Researcher: The target is acyl carrier protein from Stutzerimonas: MDQAQIRHIALDALQHIAPEIDMETLRPDRLLRDEVDLDSMDWLRYIAALHQQLGVNIPEADYQLLTSIDAVVAYLHDRLQEQPRIGG

The starting nanobody is: EVQLVESGGGLVQPGGSLRLSCAASGFTISSYSMSWVRQAPGKGLEWIGRIKRRGVIYYNPSLQSLVTISRDNSKNTLYLQMNSLRAEDTATYYCARLGEPFHVSDDYWGQGTTVTVSS

Predicted structure:
């Protein structure tokens, strides 16, 4: 799965969690905290949605790496490359 | 020092209305998502709804027709308006400040205010 596909999934999940977000004005290289109004409840739902759609379980210790949409996409791409079944 | 103090609870007849208040101190309520949660006697916590920093409000769908959340930023106070109250709405009602995405365990809770719906 390439980064463009991962990005589509990541943005789609975000829009479902917080439908008030204007995806056309979202800047993917900026801090999510500044770009969108997310709280801890939104965040946990977002993490669950990513797990459901991509099979990636994101541990709480890694939440601080997910600072922007670009960071989320890069993280998920790296995690999907690391899965043992990718090679098989 | 972060403090949340709920008030406005009491005894109300079925079909009645109440407005609960949550006075916040030590922080600005418009800078955080704020939430209402209730706990009926002998039951678990039930989420009522929340108001996000920019003013969007989400409700528990099962309660949406009965409740309205609002805030007054000049008074640093959160409100819960409850209408058409039923005996099953008897509970302790809590105000909470939700954490941010990277600090999901940083919720703060008030002491609660008790609402009893009884003839």

Modeller: Every structure and binding effect discussed here is inferred by computation, and none is measured.

Researcher: With the nanobody numbered sequentially, the first mutant is Y58R/F102Y. Its Tyr58 in CDR2 hydrogen-bonds to target Glu20, and its Phe102 in CDR3 rests against target Tyr63, Gln64, Leu66 and Thr67. What happens?

Modeller: Predicted affinity is about unchanged, so the starting design remains the reference. Arg58 touches target Pro19 and forms a salt bridge with Glu20. Tyr102 meets target Arg33, Trp43 and Tyr63 and hydrogen-bonds to the Leu66 backbone, while binder Lys52 stops packing against target Asp37. The gains and losses may cancel.

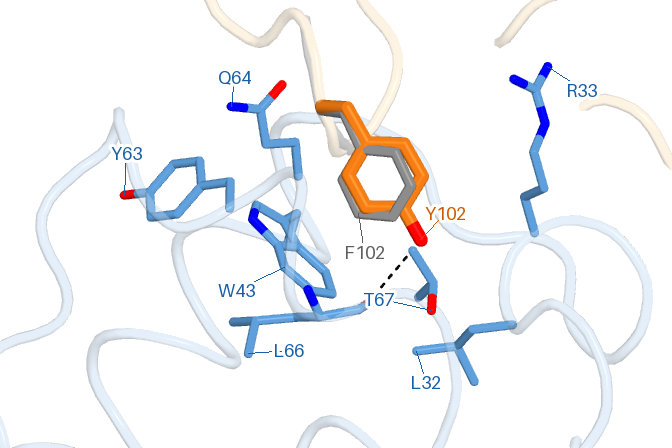
F102Y, with the old side chain gray, the new one orange, and target residues including Arg33, Trp43 and Tyr63 blue. These views use one predicted model apiece and draw its polar contacts as dashes; the text counts only contacts that most of the models share.

Researcher: What about S33K/G99L? Binder Ser33 in CDR1 hydrogen-bonds to target Asp39, and the backbone of binder Gly99 bonds to target Ser40.

Modeller: It ranks far worse, with no reliable binding pose. Lysine beside an aspartate sounds attractive, but both original residues are small and lie close to the target, so larger ones probably do not fit.

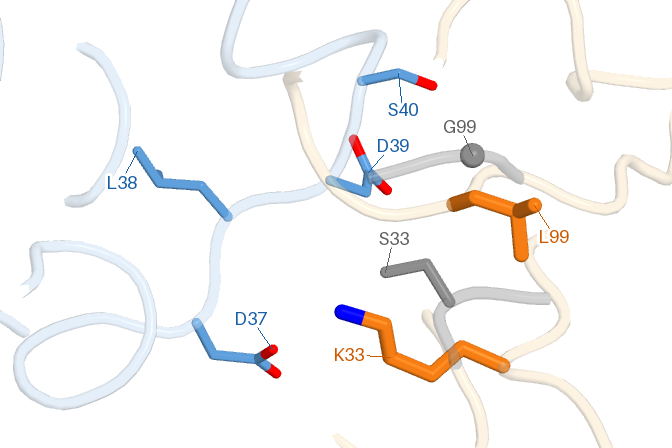
S33K/G99L beside target Asp37, Leu38, Asp39 and Ser40.

Researcher: Next is R54N/F102H. Binder Arg54 lies against target Val36 and Asp37 and hydrogen-bonds to the Asp34 backbone, while binder Phe102 covers the patch around target Tyr63.

Modeller: Predicted affinity decreases sharply, and the complex is too uncertain to describe. Asparagine may lack the necessary reach, and histidine offers a smaller, more polar ring. Either could be responsible.

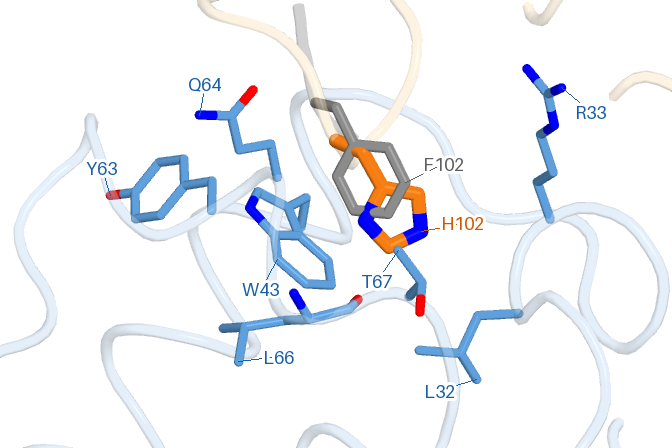
F102H near target Trp43, Tyr63, Gln64 and Leu66.

Researcher: R54W/V104I replaces the same arginine beside target Val36 and Asp37, along with binder Val104, which touches target Ser40, Leu44 and Tyr63.

Modeller: This ranks better and becomes the reference. Trp54 spreads across target Asp34, Glu35, Val36 and Asp37, keeping its backbone hydrogen bond to Asp37, and Ile104 meets target Glu60. Binder Leu98 gains contact with target Met41, and binder Phe102 with target Leu32 and Arg33, though some contacts go, including that of binder Trp47 with Met41. The broad indole plausibly covers this stretch well, but the isoleucine may also contribute.

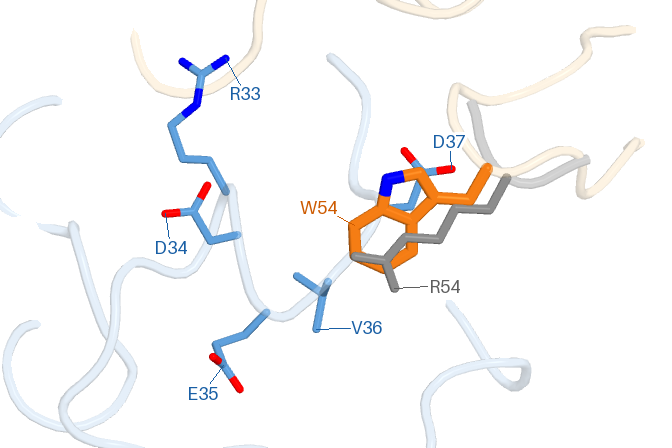
R54W alongside target Arg33 through Asp37.

Researcher: From there, how does K52R/G99H fare? Binder Lys52 forms salt bridges with target Glu20 and Asp42, and binder Gly99 still has a backbone bond to target Ser40.

Modeller: It is expected to reduce affinity greatly. Arg52 keeps the salt bridges, but His99 touches Ser40 without the hydrogen bond. Binder Tyr58 loses its bond to Glu20, and binder Phe102 shifts from target Leu32 and Arg33 to Tyr63. Added bulk at either changed position may push the loops out of place.

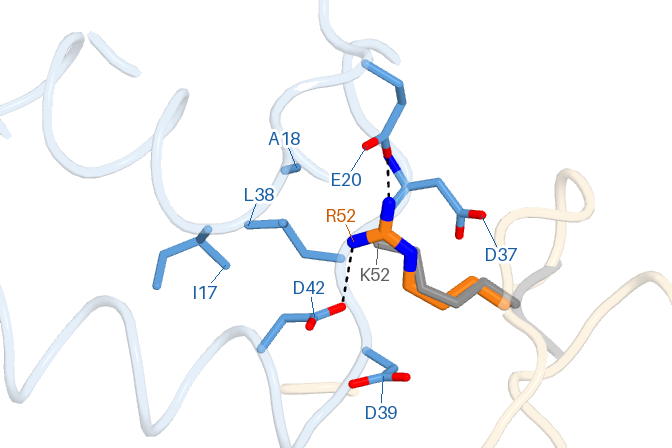
K52R among target Glu20, Asp37, Asp39 and Asp42.

Researcher: And R53H/E100R? Binder Arg53 pairs with target Asp37 and hydrogen-bonds to the backbones of Arg33 and Val36. Binder Glu100 only grazes target Arg33 and Ser40.

Modeller: That mutant ranks much worse and has no dependable pose. Histidine probably cannot match arginine's reach and charge, and Arg100 may be repelled by target Arg33.

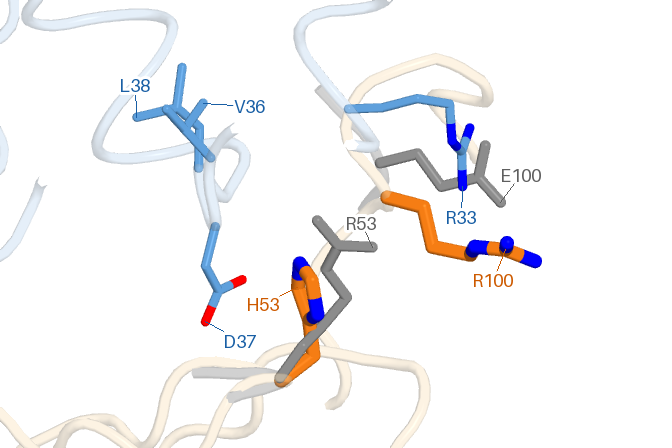
R53H/E100R overlaid on the reference pose, near target Arg33, Val36 and Asp37.

Researcher: In R50H/W54N, binder Arg50 starts out salt-bridged to target Asp39 and Asp42, and binder Trp54 covers target Asp34 through Asp37.

Modeller: Predicted affinity decreases steeply, and no clear arrangement emerges. A mostly neutral histidine should pair poorly with the acids, while asparagine offers much less surface than tryptophan.

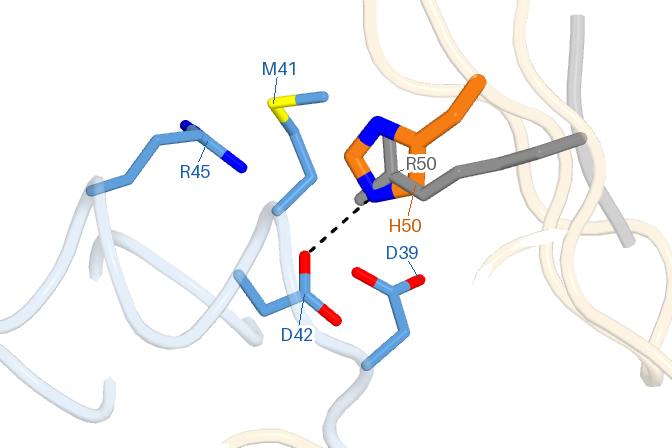
R50H facing target Asp39, Met41, Asp42 and Arg45.

Researcher: What does R53N/I104R do? Binder Arg53 holds target Asp37 and the nearby backbone, and binder Ile104 leans on target Glu60.

Modeller: It ranks far worse, and its contacts cannot be trusted. Arg104 could in principle pair with Glu60, but the short, neutral Asn53 probably gives up much of the arginine's bonding network.

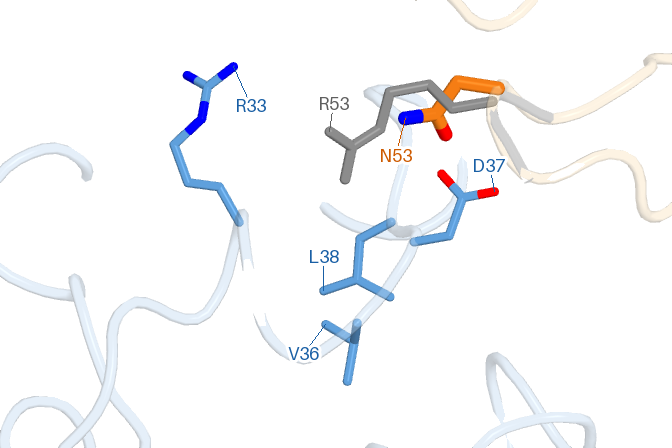
R53N overlaid on the reference pose, beside target Arg33, Val36 and Asp37.

Researcher: W54R/V56I puts arginine back where binder Trp54 covers target Asp34 through Asp37, and enlarges binder Val56, which touches target Glu20.

Modeller: A large decrease in affinity is predicted. Arg54 recovers its bond to the Asp34 backbone, several other starting contacts return, and Ile56 still touches Glu20. Packing against target Glu35 is lost, however, as is binder Phe102's contact with target Leu32. This fits a preference for tryptophan, although Ile56 may carry its own cost.

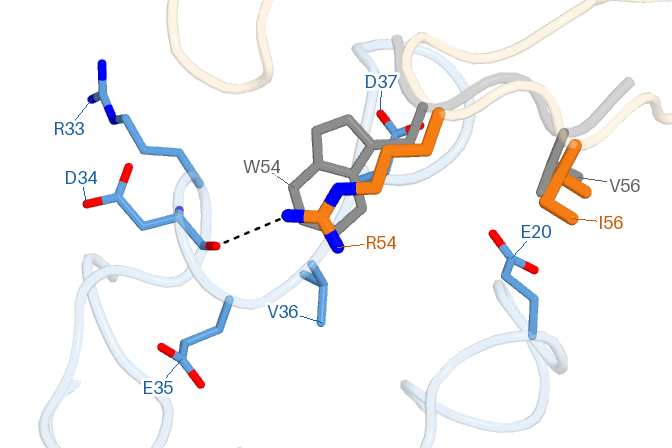
W54R/V56I with target Glu20 and Arg33 through Asp37.

Researcher: Y58R/F102Y now comes on top of R54W/V104I. Binder Tyr58 bonds to target Glu20, and binder Phe102 here sits against target Leu32, Arg33 and Trp43.

Modeller: This time the pair is expected to enhance affinity, and it is carried forward. Arg58 again meets target Pro19 and Glu20. Tyr102 keeps the ring's contacts and adds target Leu38 and a backbone-to-backbone bond with Gln64. The same pair was neutral earlier, so its benefit may depend on the ring already occupying this site.

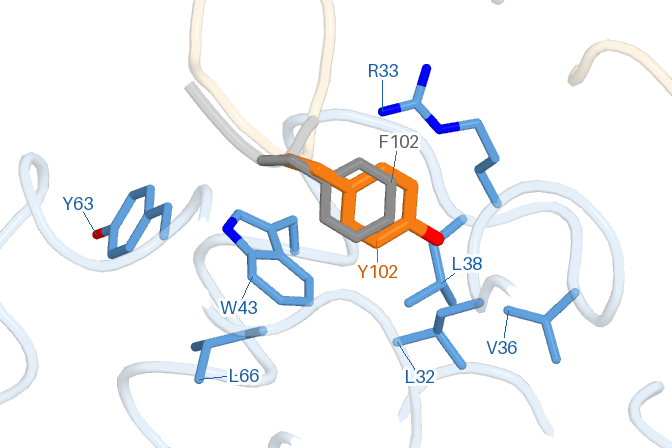
F102Y among target Leu32, Arg33, Leu38 and Trp43.

Researcher: Then comes S31D/R58T. Binder Ser31 has no lasting contact, while binder Arg58 touches target Pro19 and pairs with Glu20.

Modeller: Predicted affinity increases, making this the reference. Neither Asp31 nor Thr58 engages the target consistently. Binder Lys52 regains packing against target Asp37, while binder Arg50 loses packing against target Asp39 and Met41. These contacts do not explain the gain, but the Arg58 salt bridge appears dispensable.

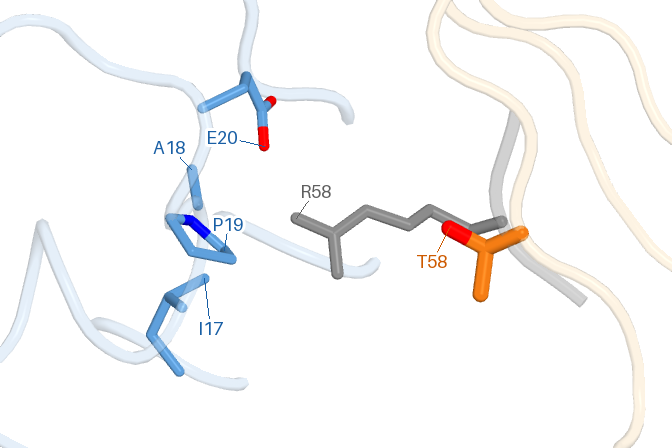
R58T near target Ile17, Ala18, Pro19 and Glu20.

Researcher: How about W54S/V56I, where binder Trp54 spans target Asp34 through Asp37 and binder Val56 touches target Glu20?

Modeller: It ranks much worse, without a settled pose. Serine probably leaves the tryptophan's patch uncovered, though V56I again prevents a clean attribution.

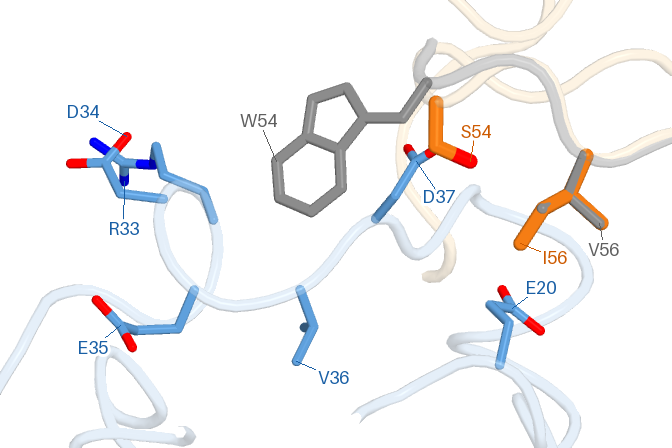
W54S/V56I overlaid on the reference pose, with target Glu20 and Arg33 through Asp37.

Researcher: L98E/Y102I alters CDR3. Binder Leu98 touches target Asp39 and Met41, and binder Tyr102 nestles among target Leu32, Arg33, Leu38 and Trp43.

Modeller: This is expected to reduce affinity. Glu98 hydrogen-bonds to target Ser40 but brings its negative charge close to Asp39, and Ile102 trades the tyrosine's contacts for target Tyr63. Repulsion and lost aromatic packing are both plausible causes.

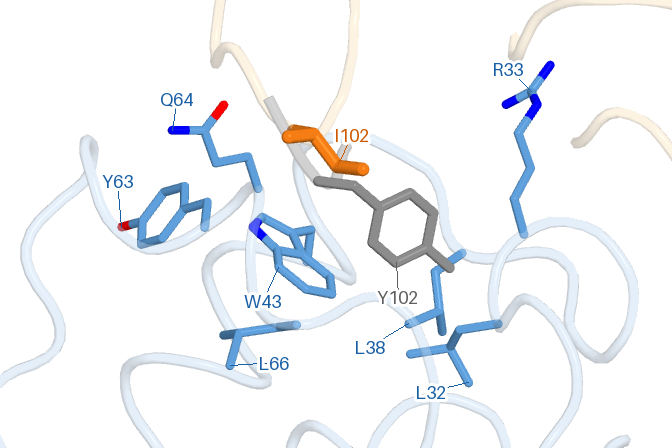
Y102I near target Leu32, Trp43 and Tyr63.

Researcher: And S33R/I104L? Binder Ser33 bonds to target Asp39, and binder Ile104 touches target Glu60.

Modeller: Predicted affinity decreases greatly, and the binder cannot be placed with confidence. Leucine is the milder change, so crowding by Arg33 on the binder seems the likelier cause, as with lysine there earlier.

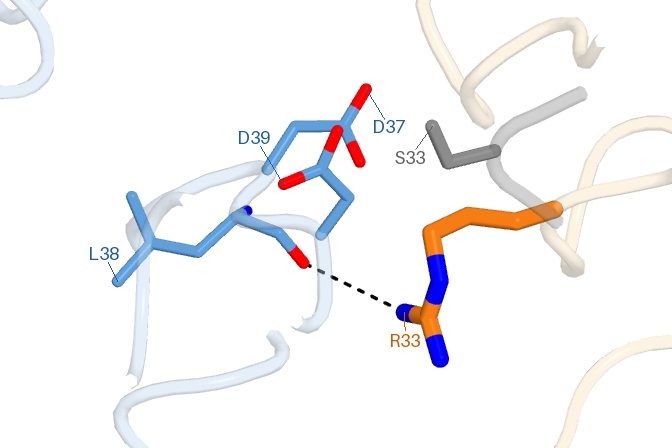
S33R beside target Asp37, Leu38 and Asp39.

Researcher: W54S/I104P replaces the binder's tryptophan over target Asp34 through Asp37 and its isoleucine at target Glu60. What follows?

Modeller: The mutant ranks far worse and yields no convincing complex. Serine removes the broad ring, and proline may distort the CDR3 backbone. Every mutant that gives up Trp54 has ranked far worse, though always with a second change.

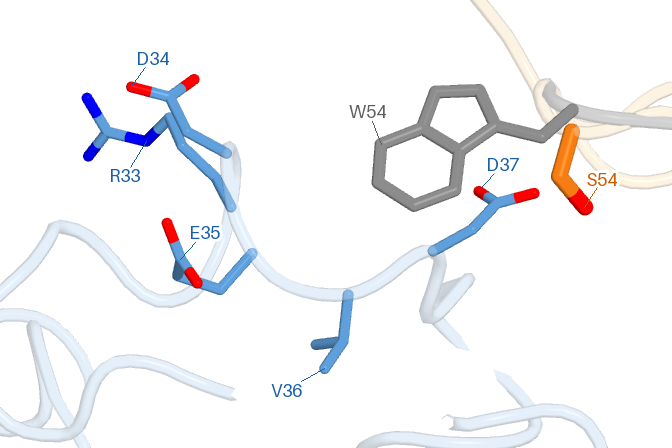
W54S overlaid on the reference pose, along target Arg33 through Asp37.

Researcher: What about S33R/V56Y, with binder Ser33 against target Asp39 and binder Val56 against target Glu20?

Modeller: It is expected to reduce affinity severely, and the pose is unresolved. Tyr56 may be too large, but long, basic replacements for Ser33 have now fared badly with different partners, suggesting that space matters more than charge there.

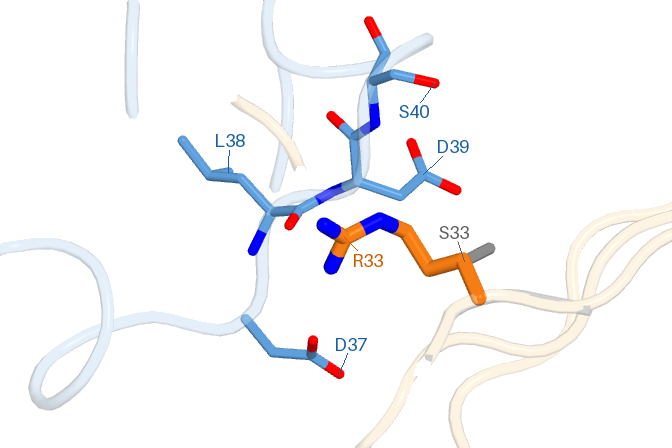
S33R overlaid on the reference pose, near target Asp37 through Ser40.

Researcher: Next is R53L/Y102D. Binder Arg53 bonds to target Asp37 and the neighboring backbone, while binder Tyr102 contacts target Leu32, Arg33, Leu38 and Trp43.

Modeller: It ranks much worse, leaving no trustworthy contacts to inspect. Leucine cannot make arginine's side-chain bonds, and aspartate probably suits the largely hydrophobic tyrosine site poorly, despite target Arg33 nearby.

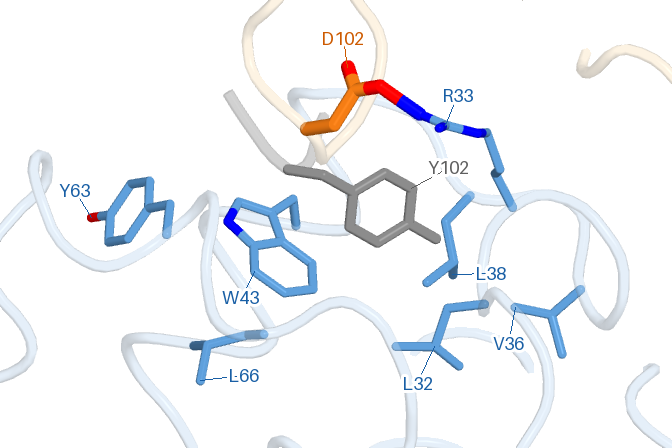
Y102D among target Leu32, Arg33, Leu38 and Trp43.

Researcher: R50Q/Y102D changes that same tyrosine by target Trp43, together with binder Arg50, the partner of target Asp39 and Asp42.

Modeller: Again predicted affinity decreases sharply, with no well-defined pose. Glutamine can hydrogen-bond but cannot form salt bridges, so lost charge pairing may compound the loss of the ring.

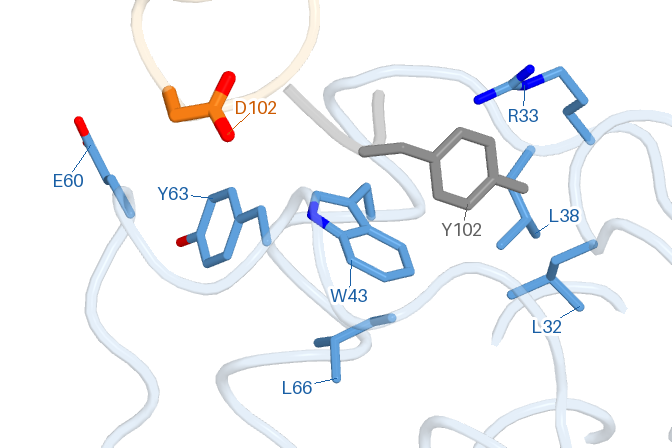
Y102D overlaid on the reference pose, near target Leu32, Arg33, Leu38 and Trp43.

Researcher: And R50H/Y102M, starting from the same salt bridges to target Asp39 and Asp42 and the same ring contacts around Trp43?

Modeller: This ranks far worse. His50 hydrogen-bonds to Asp39 without the salt bridges, and Met102 moves to target Gln64. Binder Arg53 also loses its bond to the target Val36 backbone. CDR3 gains contacts with target Leu38 and Ser40, but these apparently cannot make up for the missing charge and ring.

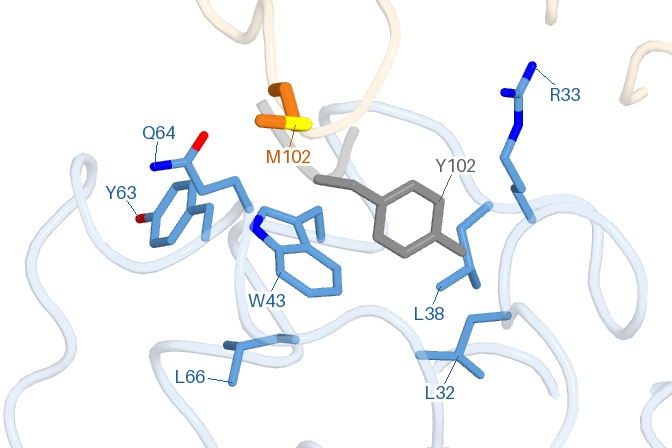
Y102M near target Leu32, Trp43, Tyr63 and Gln64.

Researcher: Which design is best overall?

Modeller: The one carrying S31D/R54W/Y58T/F102Y/V104I, which ranks far better than the start and has a confidently predicted interface. Its sequence is: EVQLVESGGGLVQPGGSLRLSCAASGFTISDYSMSWVRQAPGKGLEWIGRIKRWGVITYNPSLQSLVTISRDNSKNTLYLQMNSLRAEDTATYYCARLGEPYHISDDYWGQGTTVTVSS

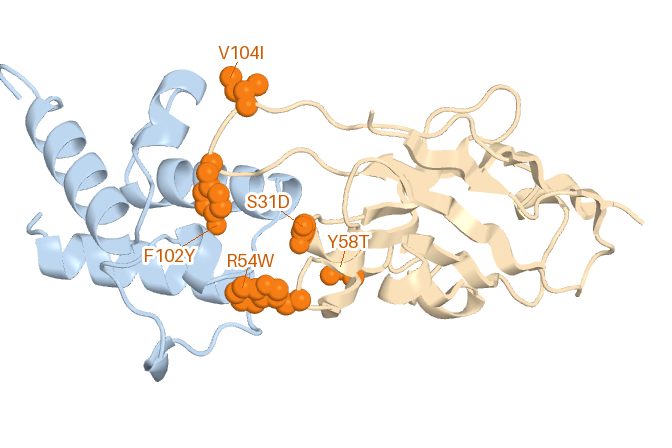
The final complex, with the target pale blue, the binder pale orange, and side chains that differ from the start as orange spheres.

Researcher: So what does this target want from a binder?

Modeller: The predictions favor a basic CDR2, with Arg50, Lys52 and Arg53 meeting the target's acidic Glu20, Asp37, Asp39 and Asp42. Alongside that, they favor aromatic surface: binder Trp54 across target Asp34 through Asp37, and binder Tyr102 against target Leu32, Arg33, Leu38 and Trp43. Binder Ser33 and Gly99 appear best kept small. Nonpolar Val56, Leu98, Pro101 and Ile104 add to the binder's packing, while its Asp31 and Thr58 help as a pair for no evident reason.

The predictions disfavor bulk at binder positions 33 and 99, neutral replacements for Arg50 or Arg53, giving up the rings at 54 and 102, and acids at 98 or 102. Because the changes all come in pairs, each preference for a single position remains an inference.